Designing a minibinder against the RRM domain of U2AF large subunit A

A tyrosine near the end of a helix, a few residues ahead of a pair of glycines, is the landmark of this site. It belongs to the RNA recognition motif (RRM) of splicing factor U2AF large subunit A from Nicotiana plumbaginifolia.

Target sequence: RRVYVGGLPPTANEQSVATFFSHVMYAIGGNTAGPGDAVVNVYINHEKKFAFVEMRSVEEASNAMALDGVIFEGGPVKVRRPSD

The starting design was a helical minibinder of 82 residues: PSVEDFKGLSKKQLMRRIRRVLRRIRRVMKKLAKRKSMRRYVRRLSRMIARGAKRAKKGDKMTQMVMLMVLFVILKKLKKKQ

The predicted pose of the binder on its target:
């Protein structure tokens, strides 16, 4: 249920990341577990400029892979499956 | 492209562009689906963007702009897989 998001700008915070990813998931039809936000939690490592985004379902985490390269706060982000 | 690139367009203009990009995506997806290894990927993507298009039709301009941005990102990635 976790998704790696890399290349975050220094202005990123848990709320802005969660709000953005829930909105883009909705817009592309990726939120498949019913009404409500696809994103339930965000952890950010500010030093290394990445986040783990927790989705409410495994299917929605898989759907989030389509978002690789979307523009978040002025720059593209990397979206990947978590390693280990 | 970013959402900022679409500011100033009406909802009608945004939906027209969404439909145009979707036609391009579907053409590339049809070609990719000829590969057995790509069939499951194309099927998943096709179902997802169909839901997104339906939501964009009913949605506000911000949702339409976000959808259009994501569709261009998807198209670029699909062309690289070709």
């Amino acid at each position: 249920r976790r998704v790696y998001v890399g290349g975050l700008p220094p202005t990123a915070n848990e709320q802005s990341v969660a709000t953005f990813f829930s909105h883009v998931m909705y817009a592309i039809g990726g939120n498949t577990a019913g009404p409500g936000d696809a994103v339930v939690n965000v952890y950010i490592n500010h030093e290394k400029k990445f986040a783990f985004v927790e989705m409410r379902s495994v299917e929605e985490a898989s759907n989030a892979m389509a978002l690789d390269g979307v523009i978040f706060e002025g720059g593209p982000v990397k979206v990947r499956r978590p390693s280990d | 492209p970013s959402v900022e690139d679409f500011k100033g367009l009406s909802k009608k203009q945004l939906m027209r562009r969404i439909r145009r990009v979707l036609r391009r995506i579907r053409r590339v997806m049809k070609k990719l689906a000829k590969r057995k290894s790509m069939r499951r990927y194309v099927r998943r993507l096709s179902r997802m963007i169909a839901r997104g298009a339906k939501r964009a039709k009913k949605g506000d301009k911000m949702t339409q702009m976000v959808m259009l941005m994501v569709l261009f990102v998807i198209l670029k990635k699909l062309k690289k897989k070709q």

All structures and binding outcomes described here came from computation, and none was measured.

The binder's helix 4 lay across the target's H23, V24, Y26, A27 and I28 and reached D68, G69 and V70. Its helix 3 met the target's Y26, the G29–N31 loop and N63. Each trial altered the current lead, initially the starting design, and changes were carried forward only when the variant replaced it. Changed residues always belong to the binder.

Trial 1. The change was R55→M in helix 3. The arginine had rested against the target's Y26 and hydrogen-bonded to N31 and to the backbone of Y26 and N31. The variant was predicted to bind less tightly than the current lead. Methionine kept only the packing on Y26. Its side chain cannot donate hydrogen bonds, so the lost polar contacts were a plausible cost in this setting.

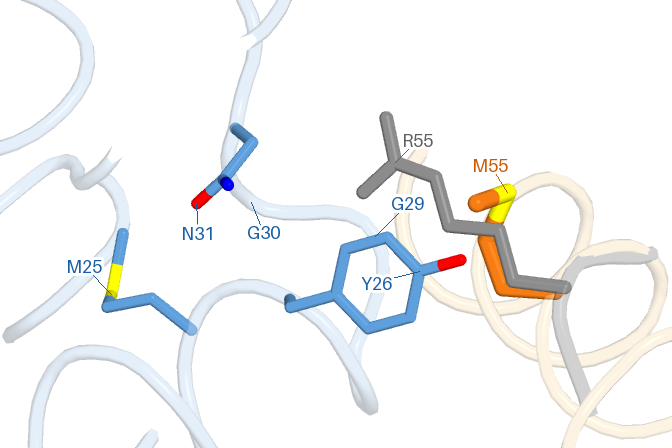
R55→M beside the target's Y26 and N31, with the old side chain gray, the new one orange and target residues blue. Here and below, any dashes link polar atoms that lie close in one sampled model; the description keeps to bonds found in a majority of the models.

Trial 2. R51→N and R55→W were made together. R51 had lain against the target's G29 and hydrogen-bonded to its backbone, while R55 had engaged Y26 and N31. This variant bound far less tightly in the model. N51 only grazed G29, and W55 covered Y26, G29 and N31 without hydrogen bonds. The target's I28 gained the binder's I74 as a partner but lost M48. Nonpolar coverage apparently could not replace the bonds to the loop, though the blame could not be divided.

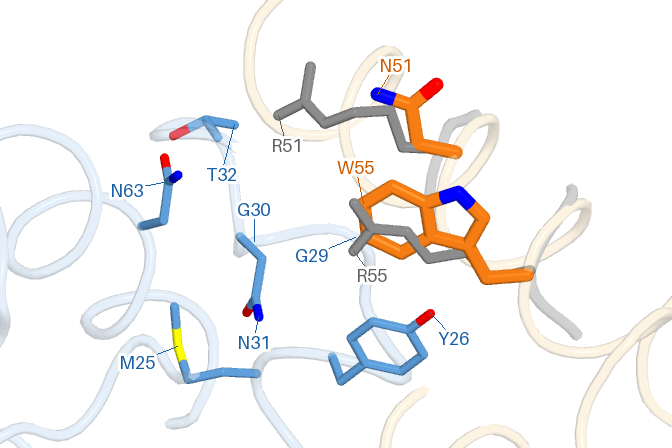
R51→N and R55→W near the target's Y26, G29 and N31.

Trial 3. V70→L altered a helix 4 residue nestled among the target's V24, I28, L67 and V70. The binder's predicted hold loosened. Leucine kept these partners except L67, but the binder's T63 lost its hydrogen bond to H23, and both T63 and M67 came off A27. The longer side chain may have propped the helix away from the surface.

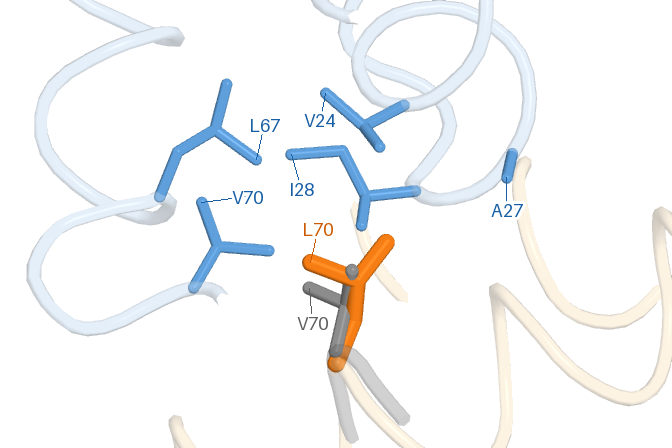
V70→L among the target's V24, I28, L67 and V70.

Trial 4. R55→F was combined with V70→I. The arginine had engaged the target's Y26 and N31, and the valine the hydrophobic patch around V24 and I28. The result was likely a much poorer binder than the current lead. The model found no reliable placement for it, so no new contacts could be read. Lost hydrogen bonds and added bulk were both possible causes.

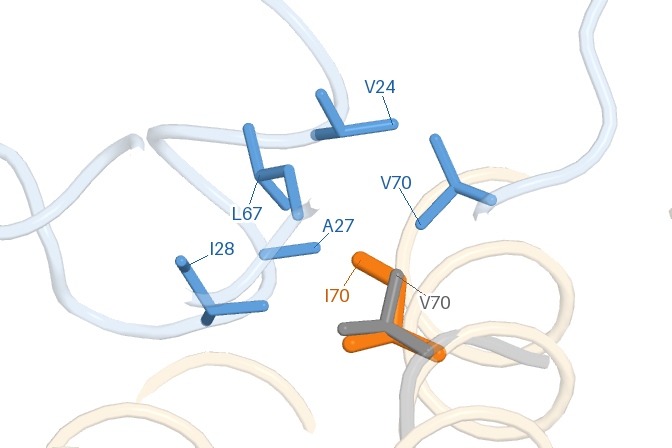
V70→I with the target's V24, I28, L67 and V70.

Trial 5. R51→W, on its own, replaced the arginine that lay along the target's G29 and bonded to its backbone. It rendered the modelled binder far less sticky. The tryptophan hardly reached G29. Glycine offers little for a large ring to pack against but leaves its backbone accessible, which probably suits a long, flexible hydrogen-bond donor.

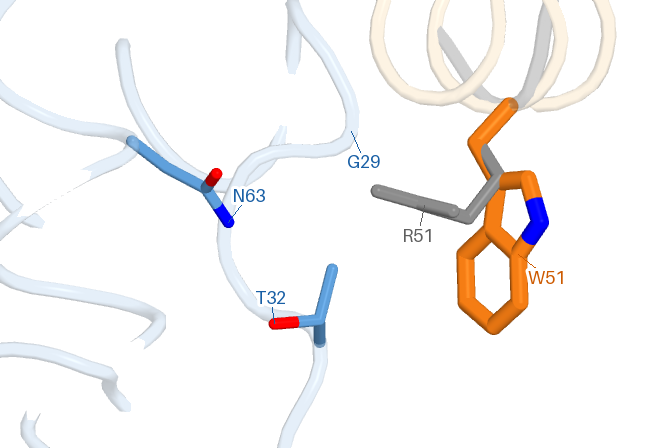
R51→W near the target's G29, T32 and N63.

Trial 6. G52→N added a side chain where helix 3 had only brushed the target's A27, I28 and G29. Predicted affinity fell. The asparagine hydrogen-bonded to the backbone of A27, and the binder's K77 to that of M65. However, the binder's M62 came off H23, and its T63 and V66 came off A27. Filling this narrow gap seemed to displace helix 4, at a cost the new bonds did not repay.

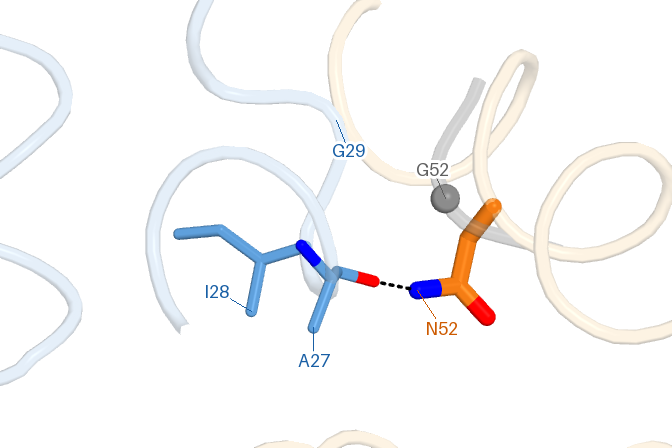
G52→N facing the target's A27, I28 and G29.

Trial 7. I49→P and R51→Q both fell in helix 3. I49 had lightly touched the target's I28, and R51 had bonded to G29. The variant was expected to bind far more weakly than the current lead. Proline made no lasting contact, and glutamine only skimmed I28 and G29. The binder's M48 lost I28, G29 and G30, although R55 gained packing on G29 and K77 bonded to the backbone of D68. Proline may have distorted the helix, but losing R51 could also have explained the result.

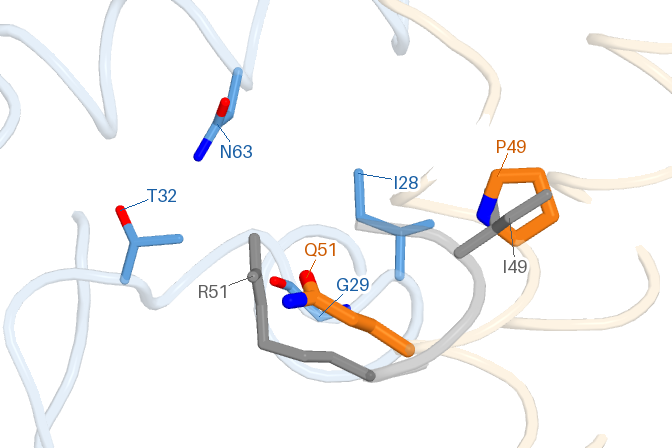
I49→P and R51→Q near the target's I28 and G29.

Trial 8. V70→A shortened the side chain facing the target's V24, I28, L67 and V70. In the model this variant bound more tightly, and it became the current lead. Alanine made only light contact with V24, I28 and V70, while the binder's K77 added packing to its salt bridge with D68. Taken with trial 3, this suggested that space was limited and that a small residue let helix 4 settle better.

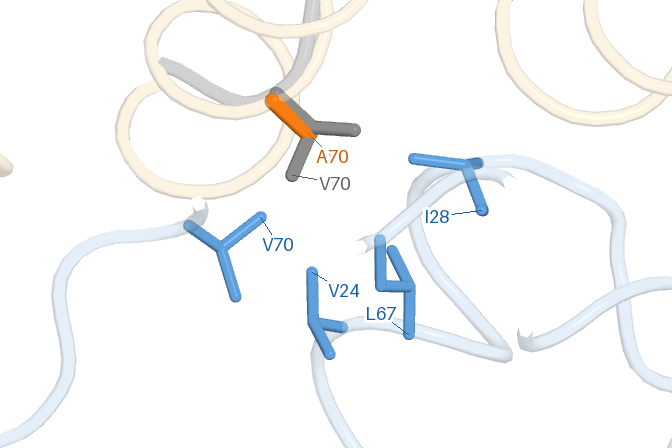
V70→A opposite the target's V24, I28, L67 and V70.

Trial 9. S2→G was paired with V66→L. The serine, in the N-terminal loop, had touched the target's I71, and the valine, in helix 4, had sat on V24 and A27. The predicted hold tightened, and both changes were carried forward. Glycine scarcely met I71, leucine packed on F20 and H23, and the binder's R55 lost its hydrogen bond to N31 itself. Leucine's reach to those rings was a reasonable explanation, but neither change was tested alone.

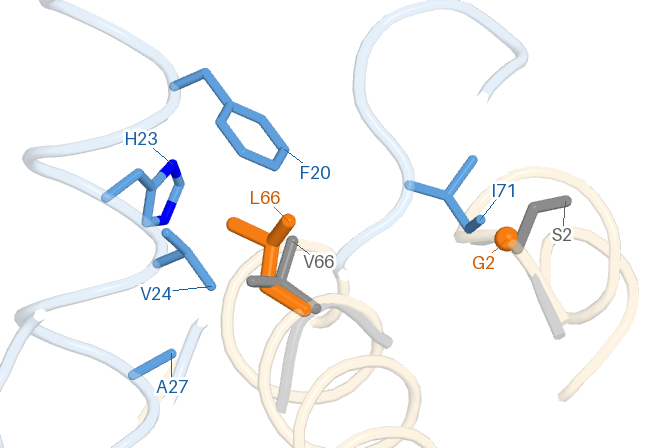
S2→G and V66→L with the target's F20, H23, V24 and I71.

Trial 10. F72→L changed a helix 4 residue that had no stable contact with the target. The variant was likely on par with the current lead and was not kept. Leucine made no stable contact either, as befitted a position away from the interface.

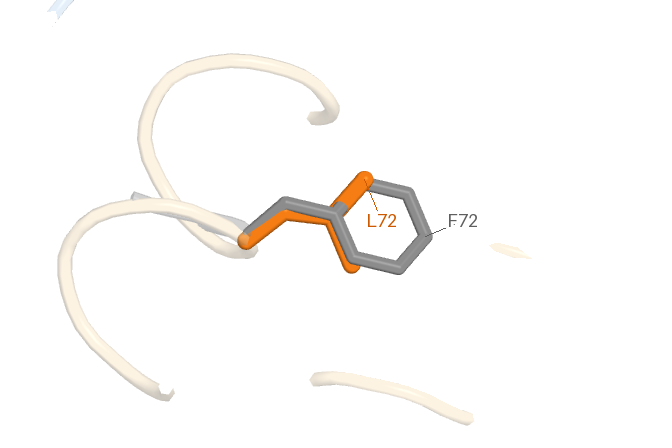
F72→L, with no target residue near enough to be drawn.

Trial 11. I49→L was combined with R55→M. I49 had grazed the target's I28, while R55 still packed on Y26 and bonded to the backbone of Y26 and N31. The pair made the modelled binder stickier, and this variant became the current lead. L49 still only grazed I28, and M55 kept just the Y26 packing, so the contacts did not explain the gain. R55→M alone had been unfavorable in trial 1. Either L49 compensated or the intervening changes had made the arginine dispensable.

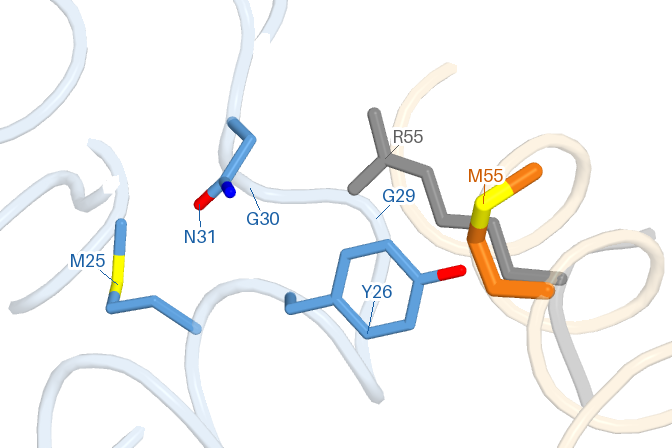
R55→M beside the target's Y26, G29 and N31.

Trial 12. G2→R put a long side chain where glycine had brushed the target's I71. Predicted affinity stayed about where it was, and the current lead stood. Arginine did pack on I71, but a contact from a presumably mobile terminus seemed to be worth little.

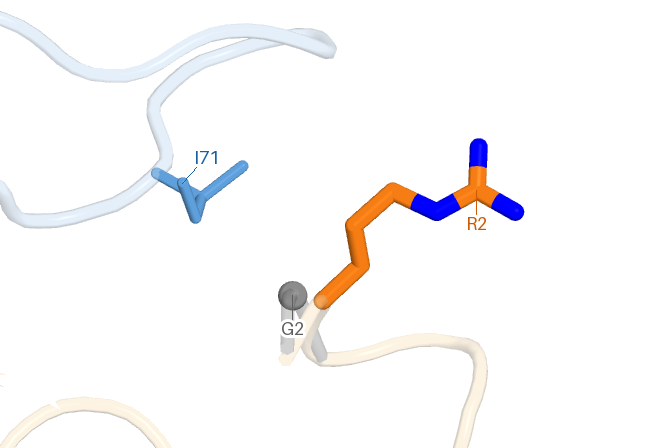
G2→R next to the target's I71.

Trial 13. R44→E and K77→S replaced two basic residues. R44, initially bonded to the target's N63, now hydrogen-bonded to S62, and K77 packed against and formed a salt bridge with D68. The variant was expected to bind about as well as the current lead and was not adopted. Neither new residue held a contact. Such polar pairs at the rim compete with water, which may explain their small net value.

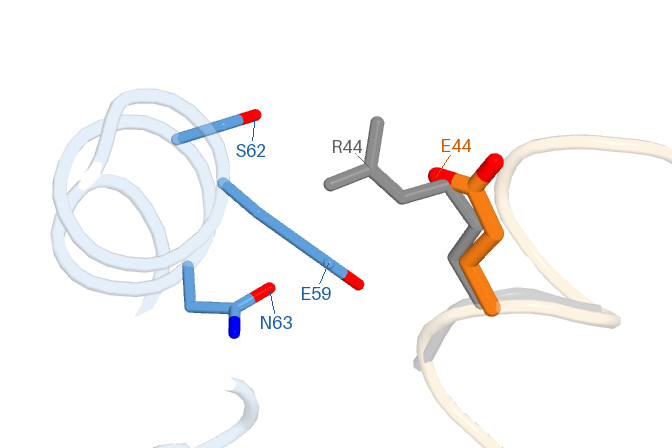
R44→E near the target's E59, S62 and N63.

Trial 14. P1→A was made with M62→H. The proline had just touched the target's I71, and the methionine had packed on H23. The variant bound about as tightly in the model, leaving the current lead in place. Alanine brushed I71 and G74, and histidine still packed on H23, so the main contact appeared to tolerate either side chain.

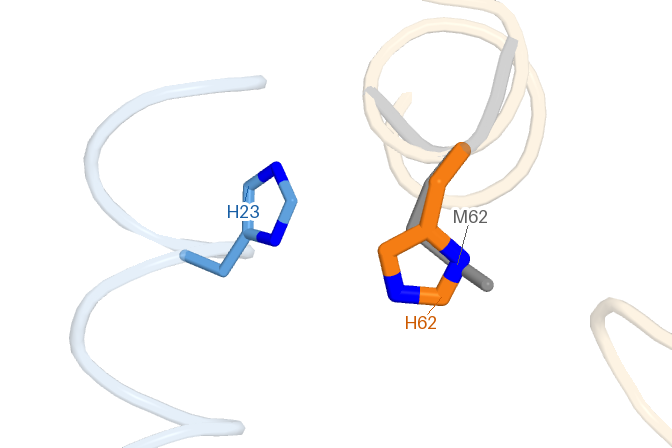
M62→H against the target's H23.

Trial 15. M48→I was paired with I74→A. M48 had spread over the target's I28, G29, G30 and N63, and I74 by now rested on A66. The predicted hold loosened greatly. I48 retained only G30, and A74 had no lasting contact. The binder's R47 gained a salt bridge to E59, while R44 lost S62. Both replacements had shorter reach, and either loss of packing could have been responsible.

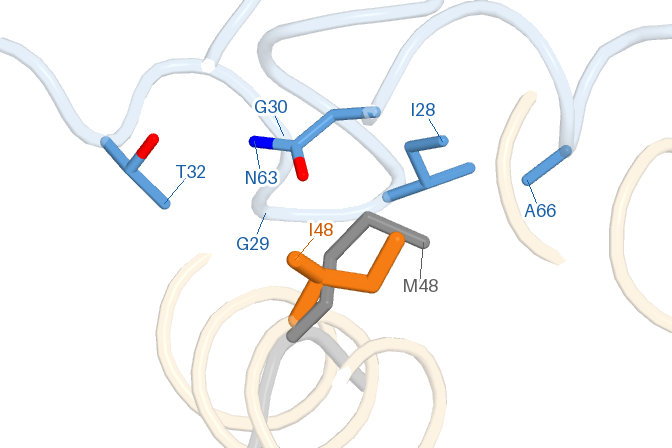
M48→I near the target's I28, G29, G30 and N63.

Trial 16. M48→W and I74→L altered the same residues, the methionine lying across the target's I28–G30 and N63 and the isoleucine on A66. The result was likely a far poorer binder than the current lead. Tryptophan covered G29, G30, N63 and A66 but missed I28, L74 only grazed A66, and the binder's L66 lost F20. As in trial 15, position 48 lost I28 and position 74 its packing on A66, suggesting that shape mattered more than bulk.

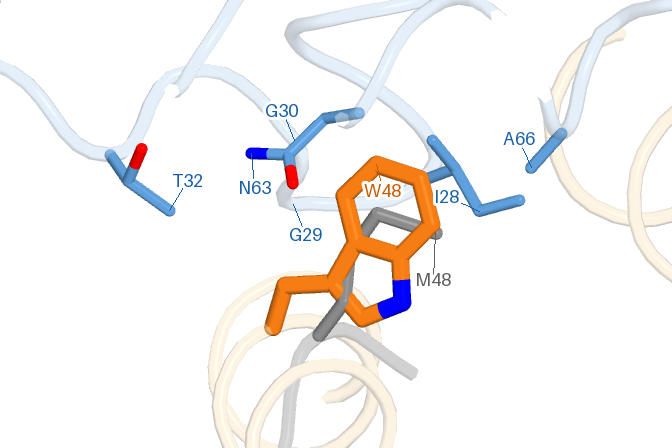
M48→W near the target's I28, G29, G30, N63 and A66.

The best design was the lead from trial 11, carrying S2→G, I49→L, R55→M, V66→L and V70→A. It was predicted to bind far better than the starting design, with a confidently modelled interface.

Final sequence: PGVEDFKGLSKKQLMRRIRRVLRRIRRVMKKLAKRKSMRRYVRRLSRMLARGAKMAKKGDKMTQMLMLMALFVILKKLKKKQ

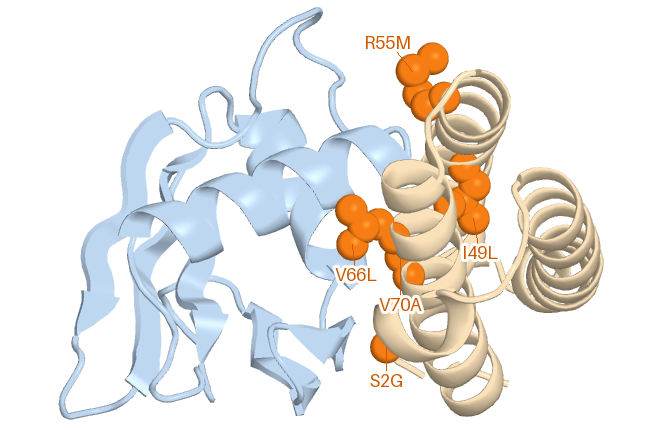
The final complex, with the target pale blue, the binder pale orange and side chains that differ from the start as orange spheres.

For this target, the predictions favored a close-lying, largely hydrophobic helix 4. That meant a small alanine at binder position 70, opposite the target's V24 and I28, and leucine at 66 against F20, H23 and V24, though the latter was tested only in a pair. The binder's T63, bonded to H23, and its M67, M69 and V73 completed this face but were never varied. On helix 3, the predictions favored arginine at 51 for the backbone of the target's G29 and glycine at 52. Flexible methionine at 48 and isoleucine at 74 were favored jointly. Position 55 packed on the target's Y26, with methionine favored only alongside L49 in the later design.

The binder's N-terminus, positions 62 and 72, and the rim charges at 44 and 77 appeared tolerant. The predictions argued against added bulk at 52 or 70 and against replacing R51. Variants with aromatic rings at 48 or 55, or proline at 49, also fared badly in the model, though each carried a second change.